# Tuning a minibinder against a Bacillaceae flagellar protein

Target, a flagellar protein from Bacillaceae (possibly a single domain): MNEVVDCPRCGELYMSNAFREVCPKCSRSEEEMYQKAYTFLRKRENRAATLERIVEISGATEEMIHRWVKKGRLQAAQFPNLGYPCDRCGTIIQKGKMCNSCVDEFENDLKILEREQEFDRARKEQHQQTYHGRRKD

Starting binder, 89 residues: HLSEKEKREMEEEIKKEIARELRRLGEKQGSEELFSLAEMALKYNGEDLFDLIVYLANNPPEIAKDDEDFDEFHNAIYKIAQAKLRVLN

Structure prediction before any mutation:
């Protein structure tokens, strides 16, 4: 939990903790970039700003901005040109964990699994019906 | 320079102030998640209070759907932290 690790962003050693994924310096730098982006975006004329525009005015990376949207720090409903990648395919989305296509694939996989479970249950019931019961009442 | 005791006392006051604001917003917006964040803020005992502020900012509750509710949450954690953390440093 509290270990000395390399910062994944700058490579410097720091003491890790459960509240921070980067060193304190990188954490403060990211928060400064966030405040620039937030201040810019809360103005109504800037609501439709592109990802590229926000990178330009804040100095943030695309990854940082995607993370802010995913975590709800920038409300996707208010900023139509911002989003974050689908967990499965990387397509930019504005809510949930997966795009509609990946959700459809997941639901199909569940249907296949359910049919396999029904088949196994039916086989198990047939064995019990032909009777040589293991346990009894 | 503040003593370690004075620093801890100021940090406790900052946590209490954040918690009060989060509870007020929880009542106003009808969000039990804000009450839970307030309790977490009071129980925070890490070394750097900035980490608490970043954690709260990265875990906003599901808030009502307009800009005003989100701005109130943002202001509750950042305005208090900015004013008070500057004094500690």

The target site combined a loop carrying N17, F19 and R20, a helical stretch from P24 to T39, and a patch around K71, G72 and R73. The binder faced it mainly with helices 3 and 4. All structures and binding effects here were computed, not measured. Each design made replacements in the baseline, meaning the best binder up to that point.

## Design 1: F50->M

Binder F50, on helix 3, rested against target R28 and E31. Against the target, the F50->M variant was predicted to perform worse than the baseline. Methionine found no stable partner, and binder H74 and Y78 also lost some packing. A flat ring probably covered the long arginine and glutamate side chains better than a flexible chain could.

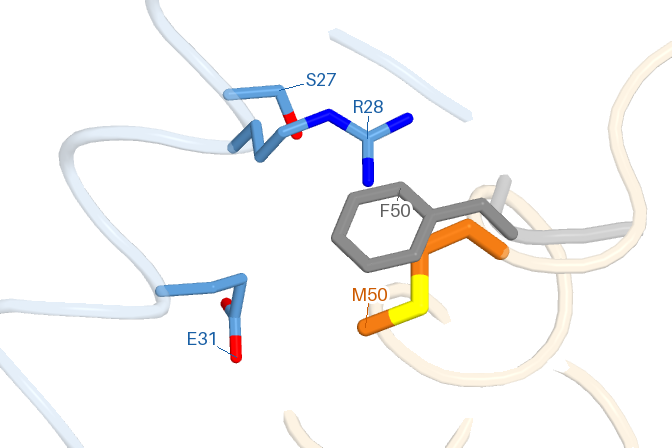
F50->M beside target S27, R28 and E31, with the old side chain gray, the new one orange and target residues blue. Dashes in these pictures mark polar contacts in a single prediction; the discussion ignores those that don't recur across predictions.

## Design 2: A57->G + Y78->Q

Binder A57, on helix 3, grazed target R73. Y78, on helix 4, hydrogen-bonded to target E31 and R73 and leaned on Q35. Put simply, the pair was predicted to make the binder stick more tightly, and it became the baseline.

The G57 backbone now hydrogen-bonded to target R73, and Q78 to target Q35, although binder D51 lost its bond to target N17. Smaller residues may have let R73 reach the backbone, but neither replacement was tested alone.

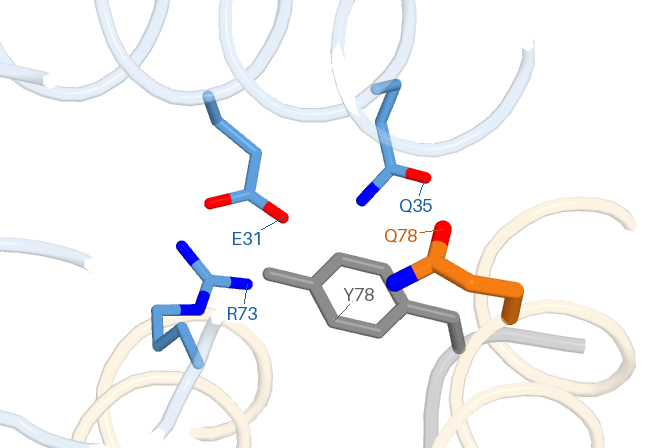
Y78->Q with target E31, Q35 and R73.

## Design 3: Y44->L

Binder Y44, in a loop, lay against target F19. Predicted binding after Y44->L was better than the baseline's, so the replacement was carried forward.

Leucine made no lasting target contact, but the pose shifted. Binder L37 and L52 reached F19 and D51 regained its bond to target N17, while some contacts with target R47, K71 and G72 disappeared. Removing the tyrosine may have let F19 settle among other hydrophobic side chains.

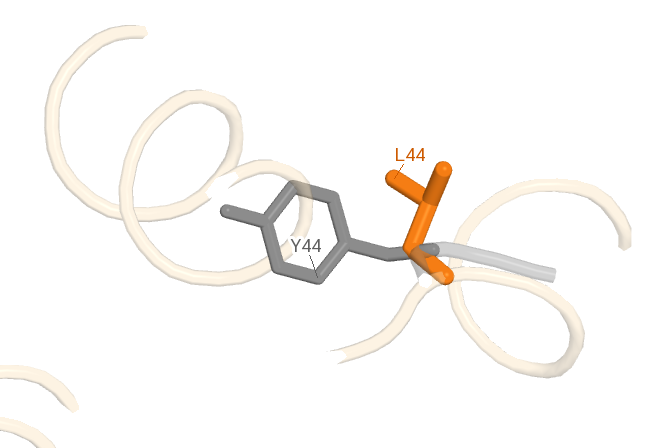
Y44->L, with the old binder overlaid on the new pose and no target residue near enough to show.

## Design 4: G57->W + N58->E

Binder G57, through its backbone, and neighboring N58 both hydrogen-bonded to target R73. Versus the baseline, this pair was predicted to bind far worse. No reliable pose emerged. Tryptophan may have crowded R73, or glutamate may have been a poor stand-in for the amide.

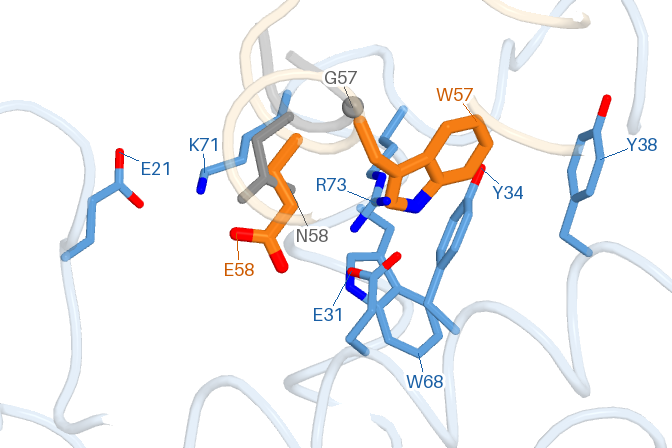
G57->W + N58->E overlaid on the earlier pose, near target residues including E31, Y34, K71 and R73.

## Design 5: H74->L

Binder H74, on helix 4, hydrogen-bonded to target Y34 and the R73 backbone, and nestled against Y38 and R73. The H74->L variant performed far worse than the baseline in the prediction.

Leucine held no contact, and the binder moved. New contacts formed elsewhere, but binder F50 left target S27, R28 and E31. The histidine's polar ring probably fixed the binder's orientation through bonds that leucine cannot make.

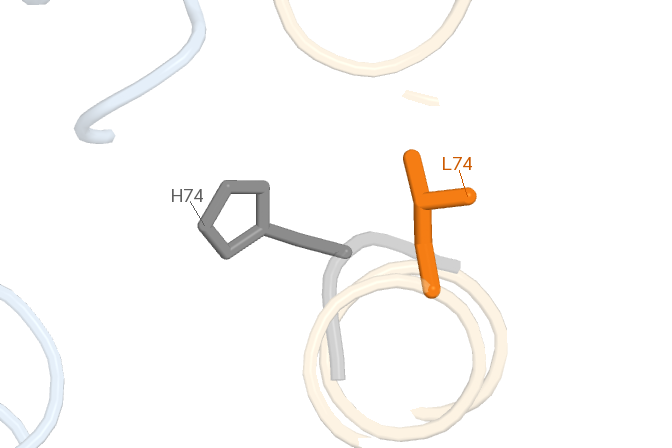
H74->L, with the old binder overlaid on the new pose and no target residue within drawing range.

## Design 6: G57->K + D71->R

Binder G57 offered its backbone to target R73, and D71 on helix 4 hydrogen-bonded to target Q78. In short, the pair was expected to make the binder stick much less tightly. The complex could not be modelled with confidence. Both replacements added bulk and positive charge, a plausible problem near R73, but their effects could not be separated.

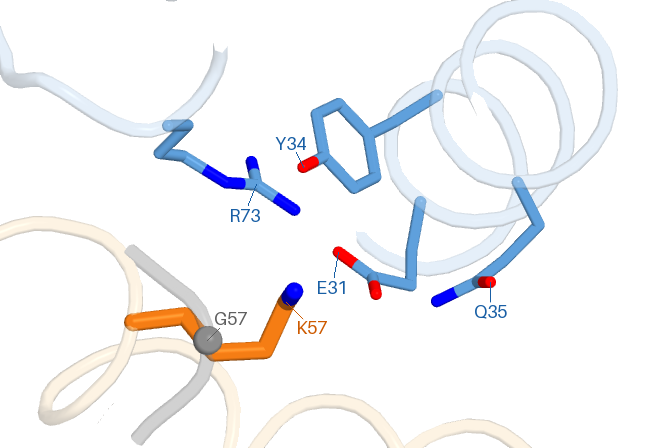
G57->K with target E31, Y34, Q35 and R73.

## Design 7: D51->K + Q82->L

Binder D51, on helix 3, formed a salt bridge with target R20 and a hydrogen bond with N17. Q82, on helix 4, hydrogen-bonded to target Q35 and T39. Computed binding after these replacements was far worse than the baseline's, with no dependable pose. Lysine would repel R20 and leucine lacks the amide, so either could have been responsible.

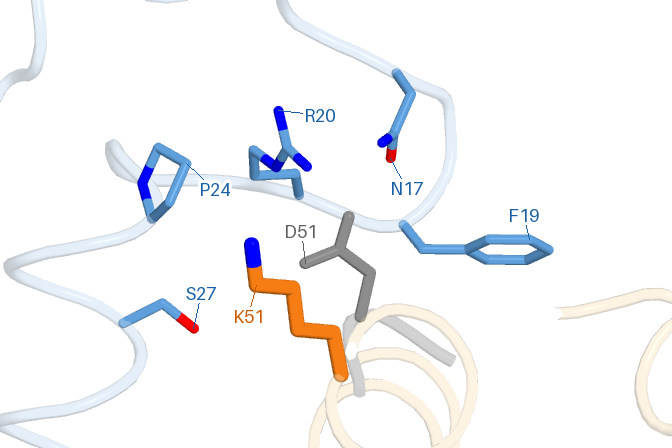
D51->K overlaid on the earlier pose, with target N17, F19, R20, P24 and S27.

## Design 8: E47->R

Binder E47, on helix 3, touched target P24. Versus the baseline, E47->R was predicted to bind about equally well, and it was not kept. Arginine still met P24 but sat near the like charge of target R28, which gained a bond to the binder's N89 backbone. The P24 contact apparently did not depend on charge.

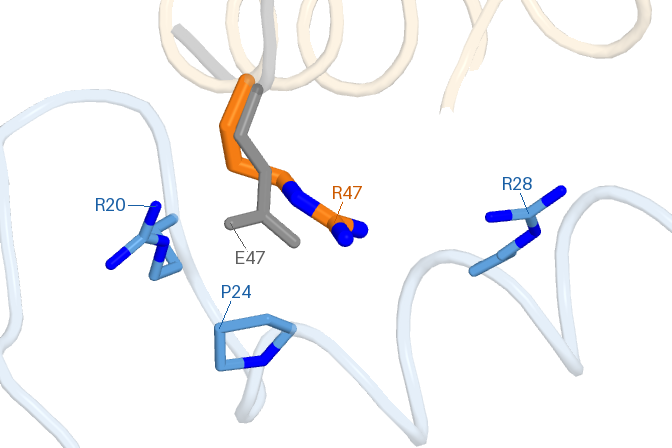
E47->R with target R20, P24 and R28.

## Design 9: L37->R + G57->V

Binder L37, on helix 2, pressed against target F19, while G57 had its backbone bond to target R73. Against the target, this variant was predicted to perform far worse than the baseline.

Arginine lost F19. Valine touched R73 without the backbone bond, and binder N58 lost its bond there too. A thinner hydrophobic cluster and crowding at R73 could both have contributed.

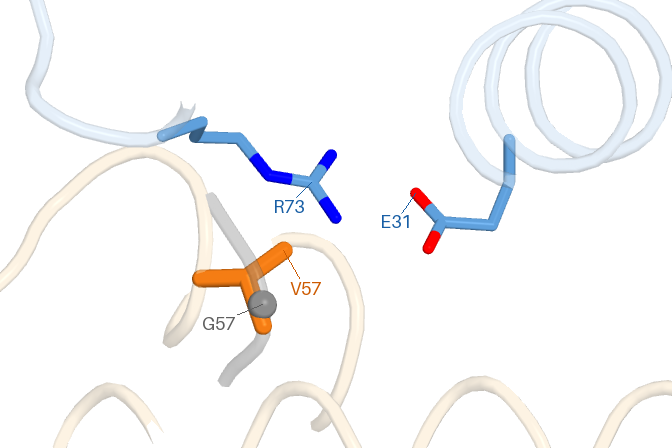
G57->V with target E31 and R73.

## Design 10: N58->L

Binder N58, at the end of helix 3, hydrogen-bonded to target R73. Put simply, N58->L loosened the predicted grip greatly. Leucine only brushed target K71 and R73. Since it is close to asparagine in size, the missing amide was the likely cause.

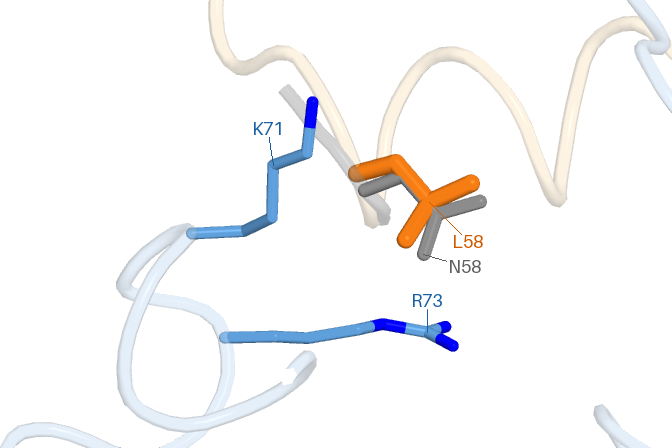
N58->L with target K71 and R73.

## Design 11: V54->M

Binder V54, on helix 3, sat against target E31. Modelled binding after V54->M was far worse than the baseline's. Methionine still touched E31, while binder D51 lost its packing with target R20 and binder Q78 gained a bond to target Y34. These changes hardly explained so large a drop, though the longer side chain may have fitted poorly.

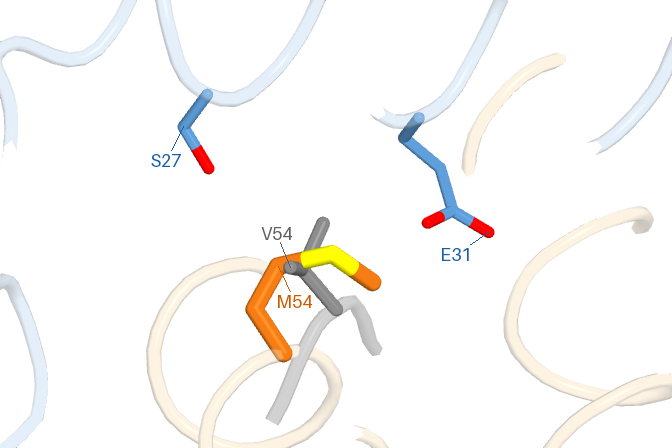
V54->M with target S27 and E31.

## Design 12: F50->H + A81->G

Binder F50 covered target S27, R28 and E31, and A81 on helix 4 skimmed target E31 and Q35. Versus the baseline, the pair was expected to bind far worse.

Histidine hydrogen-bonded to S27 and kept E31 but, like methionine earlier, lost R28. That again suggested a need for a nonpolar ring, although glycine, which only skimmed Q35, may also have weakened helix 4.

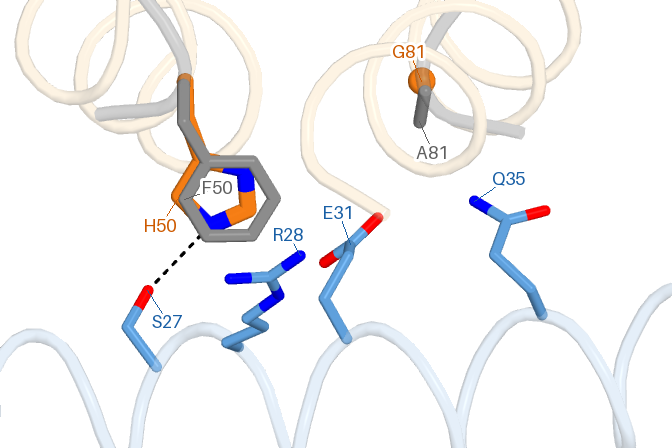
F50->H + A81->G with target S27, R28, E31 and Q35.

## Design 13: L52->R

Binder L52, on helix 3, was part of the cluster around target F19. The L52->R variant performed far worse than the baseline in the model, and no trustworthy pose was found. A charge was probably hard to accommodate among these hydrophobic side chains.

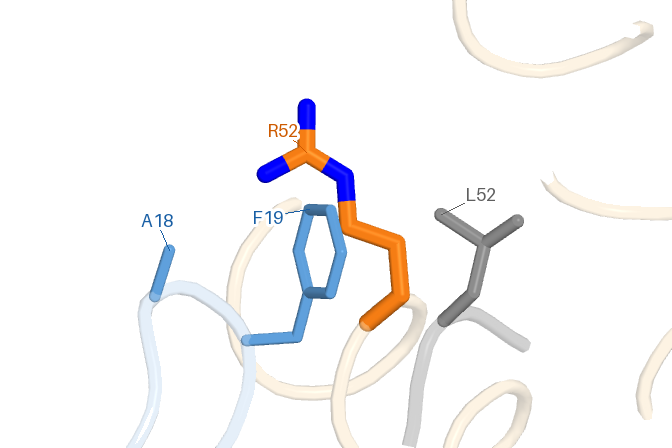
L52->R overlaid on the earlier pose, with target A18 and F19.

## Design 14: P61->N

Binder P61, in the loop after helix 3, made only glancing contact with target K71. In short, P61->N was predicted to make the binder stick more tightly, and it joined the baseline. Asparagine hydrogen-bonded to the K71 backbone. Proline has no hydrogen-bond donor, so this new link was the likely source of the gain.

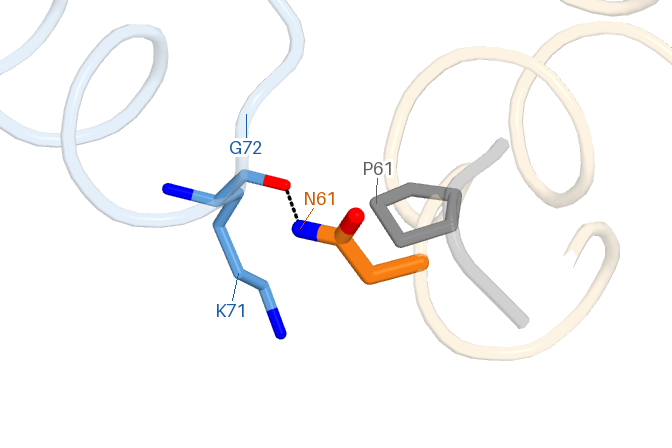
P61->N with target K71 and G72.

## Design 15: N59->D + L85->A

Binder N59, in the same loop, hydrogen-bonded to target K71, and L85 on helix 4 lay across target E31 and E32. Predicted binding after these replacements was far worse than the baseline's.

Aspartate formed a salt bridge with K71, but alanine lost hold of the target, and binder N89 lost its bond to target R28. Lost packing may have outweighed the new charge pair, though neither replacement was isolated.

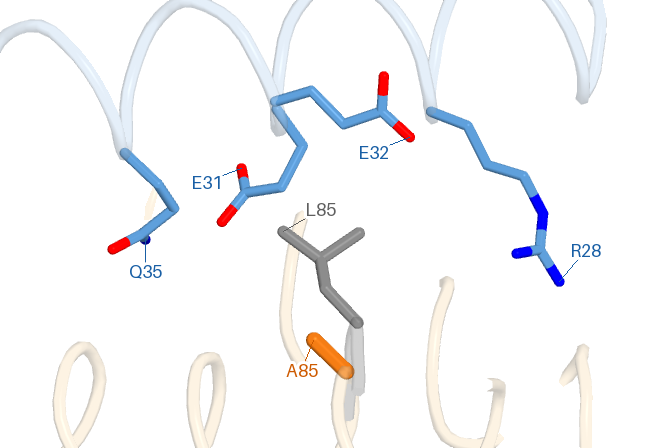
L85->A with target R28, E31, E32 and Q35.

## Design 16: N45->D

Binder N45, in the loop before helix 3, had no persistent target contact. Versus the baseline, N45->D was predicted to bind about equally well, and it was not adopted. Aspartate also stayed clear of the target, which probably explained the tie.

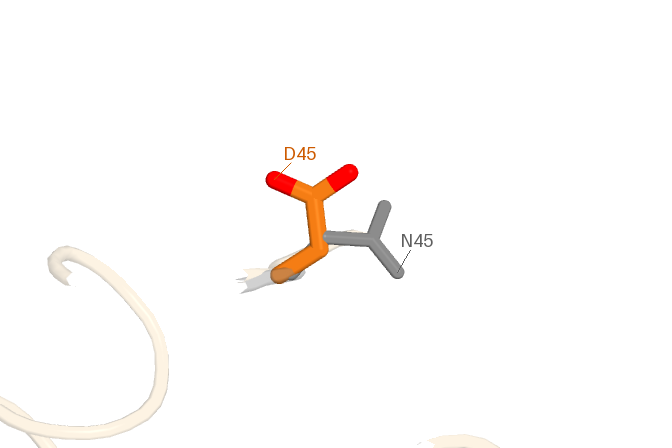
N45->D, with no target residue close enough to show.

## What this target wants

The best binder was design 14, carrying Y44->L + A57->G + P61->N + Y78->Q. It was predicted to bind far better than the starting binder.

Final sequence: HLSEKEKREMEEEIKKEIARELRRLGEKQGSEELFSLAEMALKLNGEDLFDLIVYLGNNPNEIAKDDEDFDEFHNAIQKIAQAKLRVLN

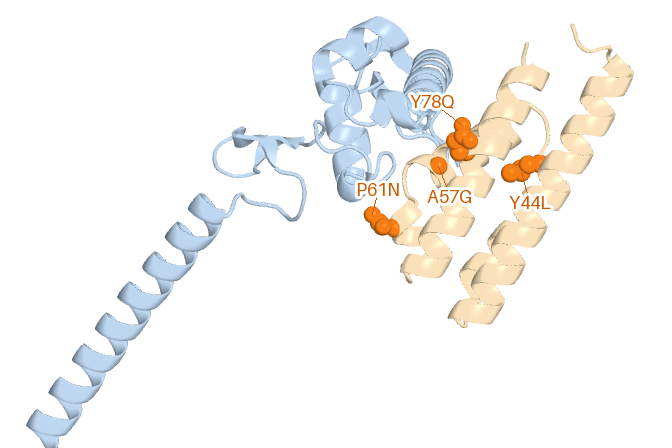
The whole final complex, with the target pale blue, the binder pale orange and side chains that differ from the start as orange spheres.

The predictions favored a hydrophobic cluster around target F19, built from binder L37, M40, L52 and Y55, with leucine preferred to tyrosine at nearby position 44. Next to it, the acidic binder D51 paired with target R20 and N17. Against the target helix they favored an aromatic ring at binder position 50 and a compact valine at 54, with L85 covering target E31 and E32.

Elsewhere the predictions favored hydrogen bonds. Binder G57 and N58 held target R73, N59 and N61 held K71, H74 bridged Y34 and the R73 backbone, and Q78 and Q82 met Q35. The support was clearest for binder N58, N61 and H74, each tested singly.

The things to avoid were positive charge in the F19 cluster or facing R20, leucine at binder 58 or 74, and methionine at 50 or 54. Bulk at 57 also looked unfavorable, though it always came with a second replacement. Binder positions 45 and 47 tolerated the charge changes tried, with no predicted gain.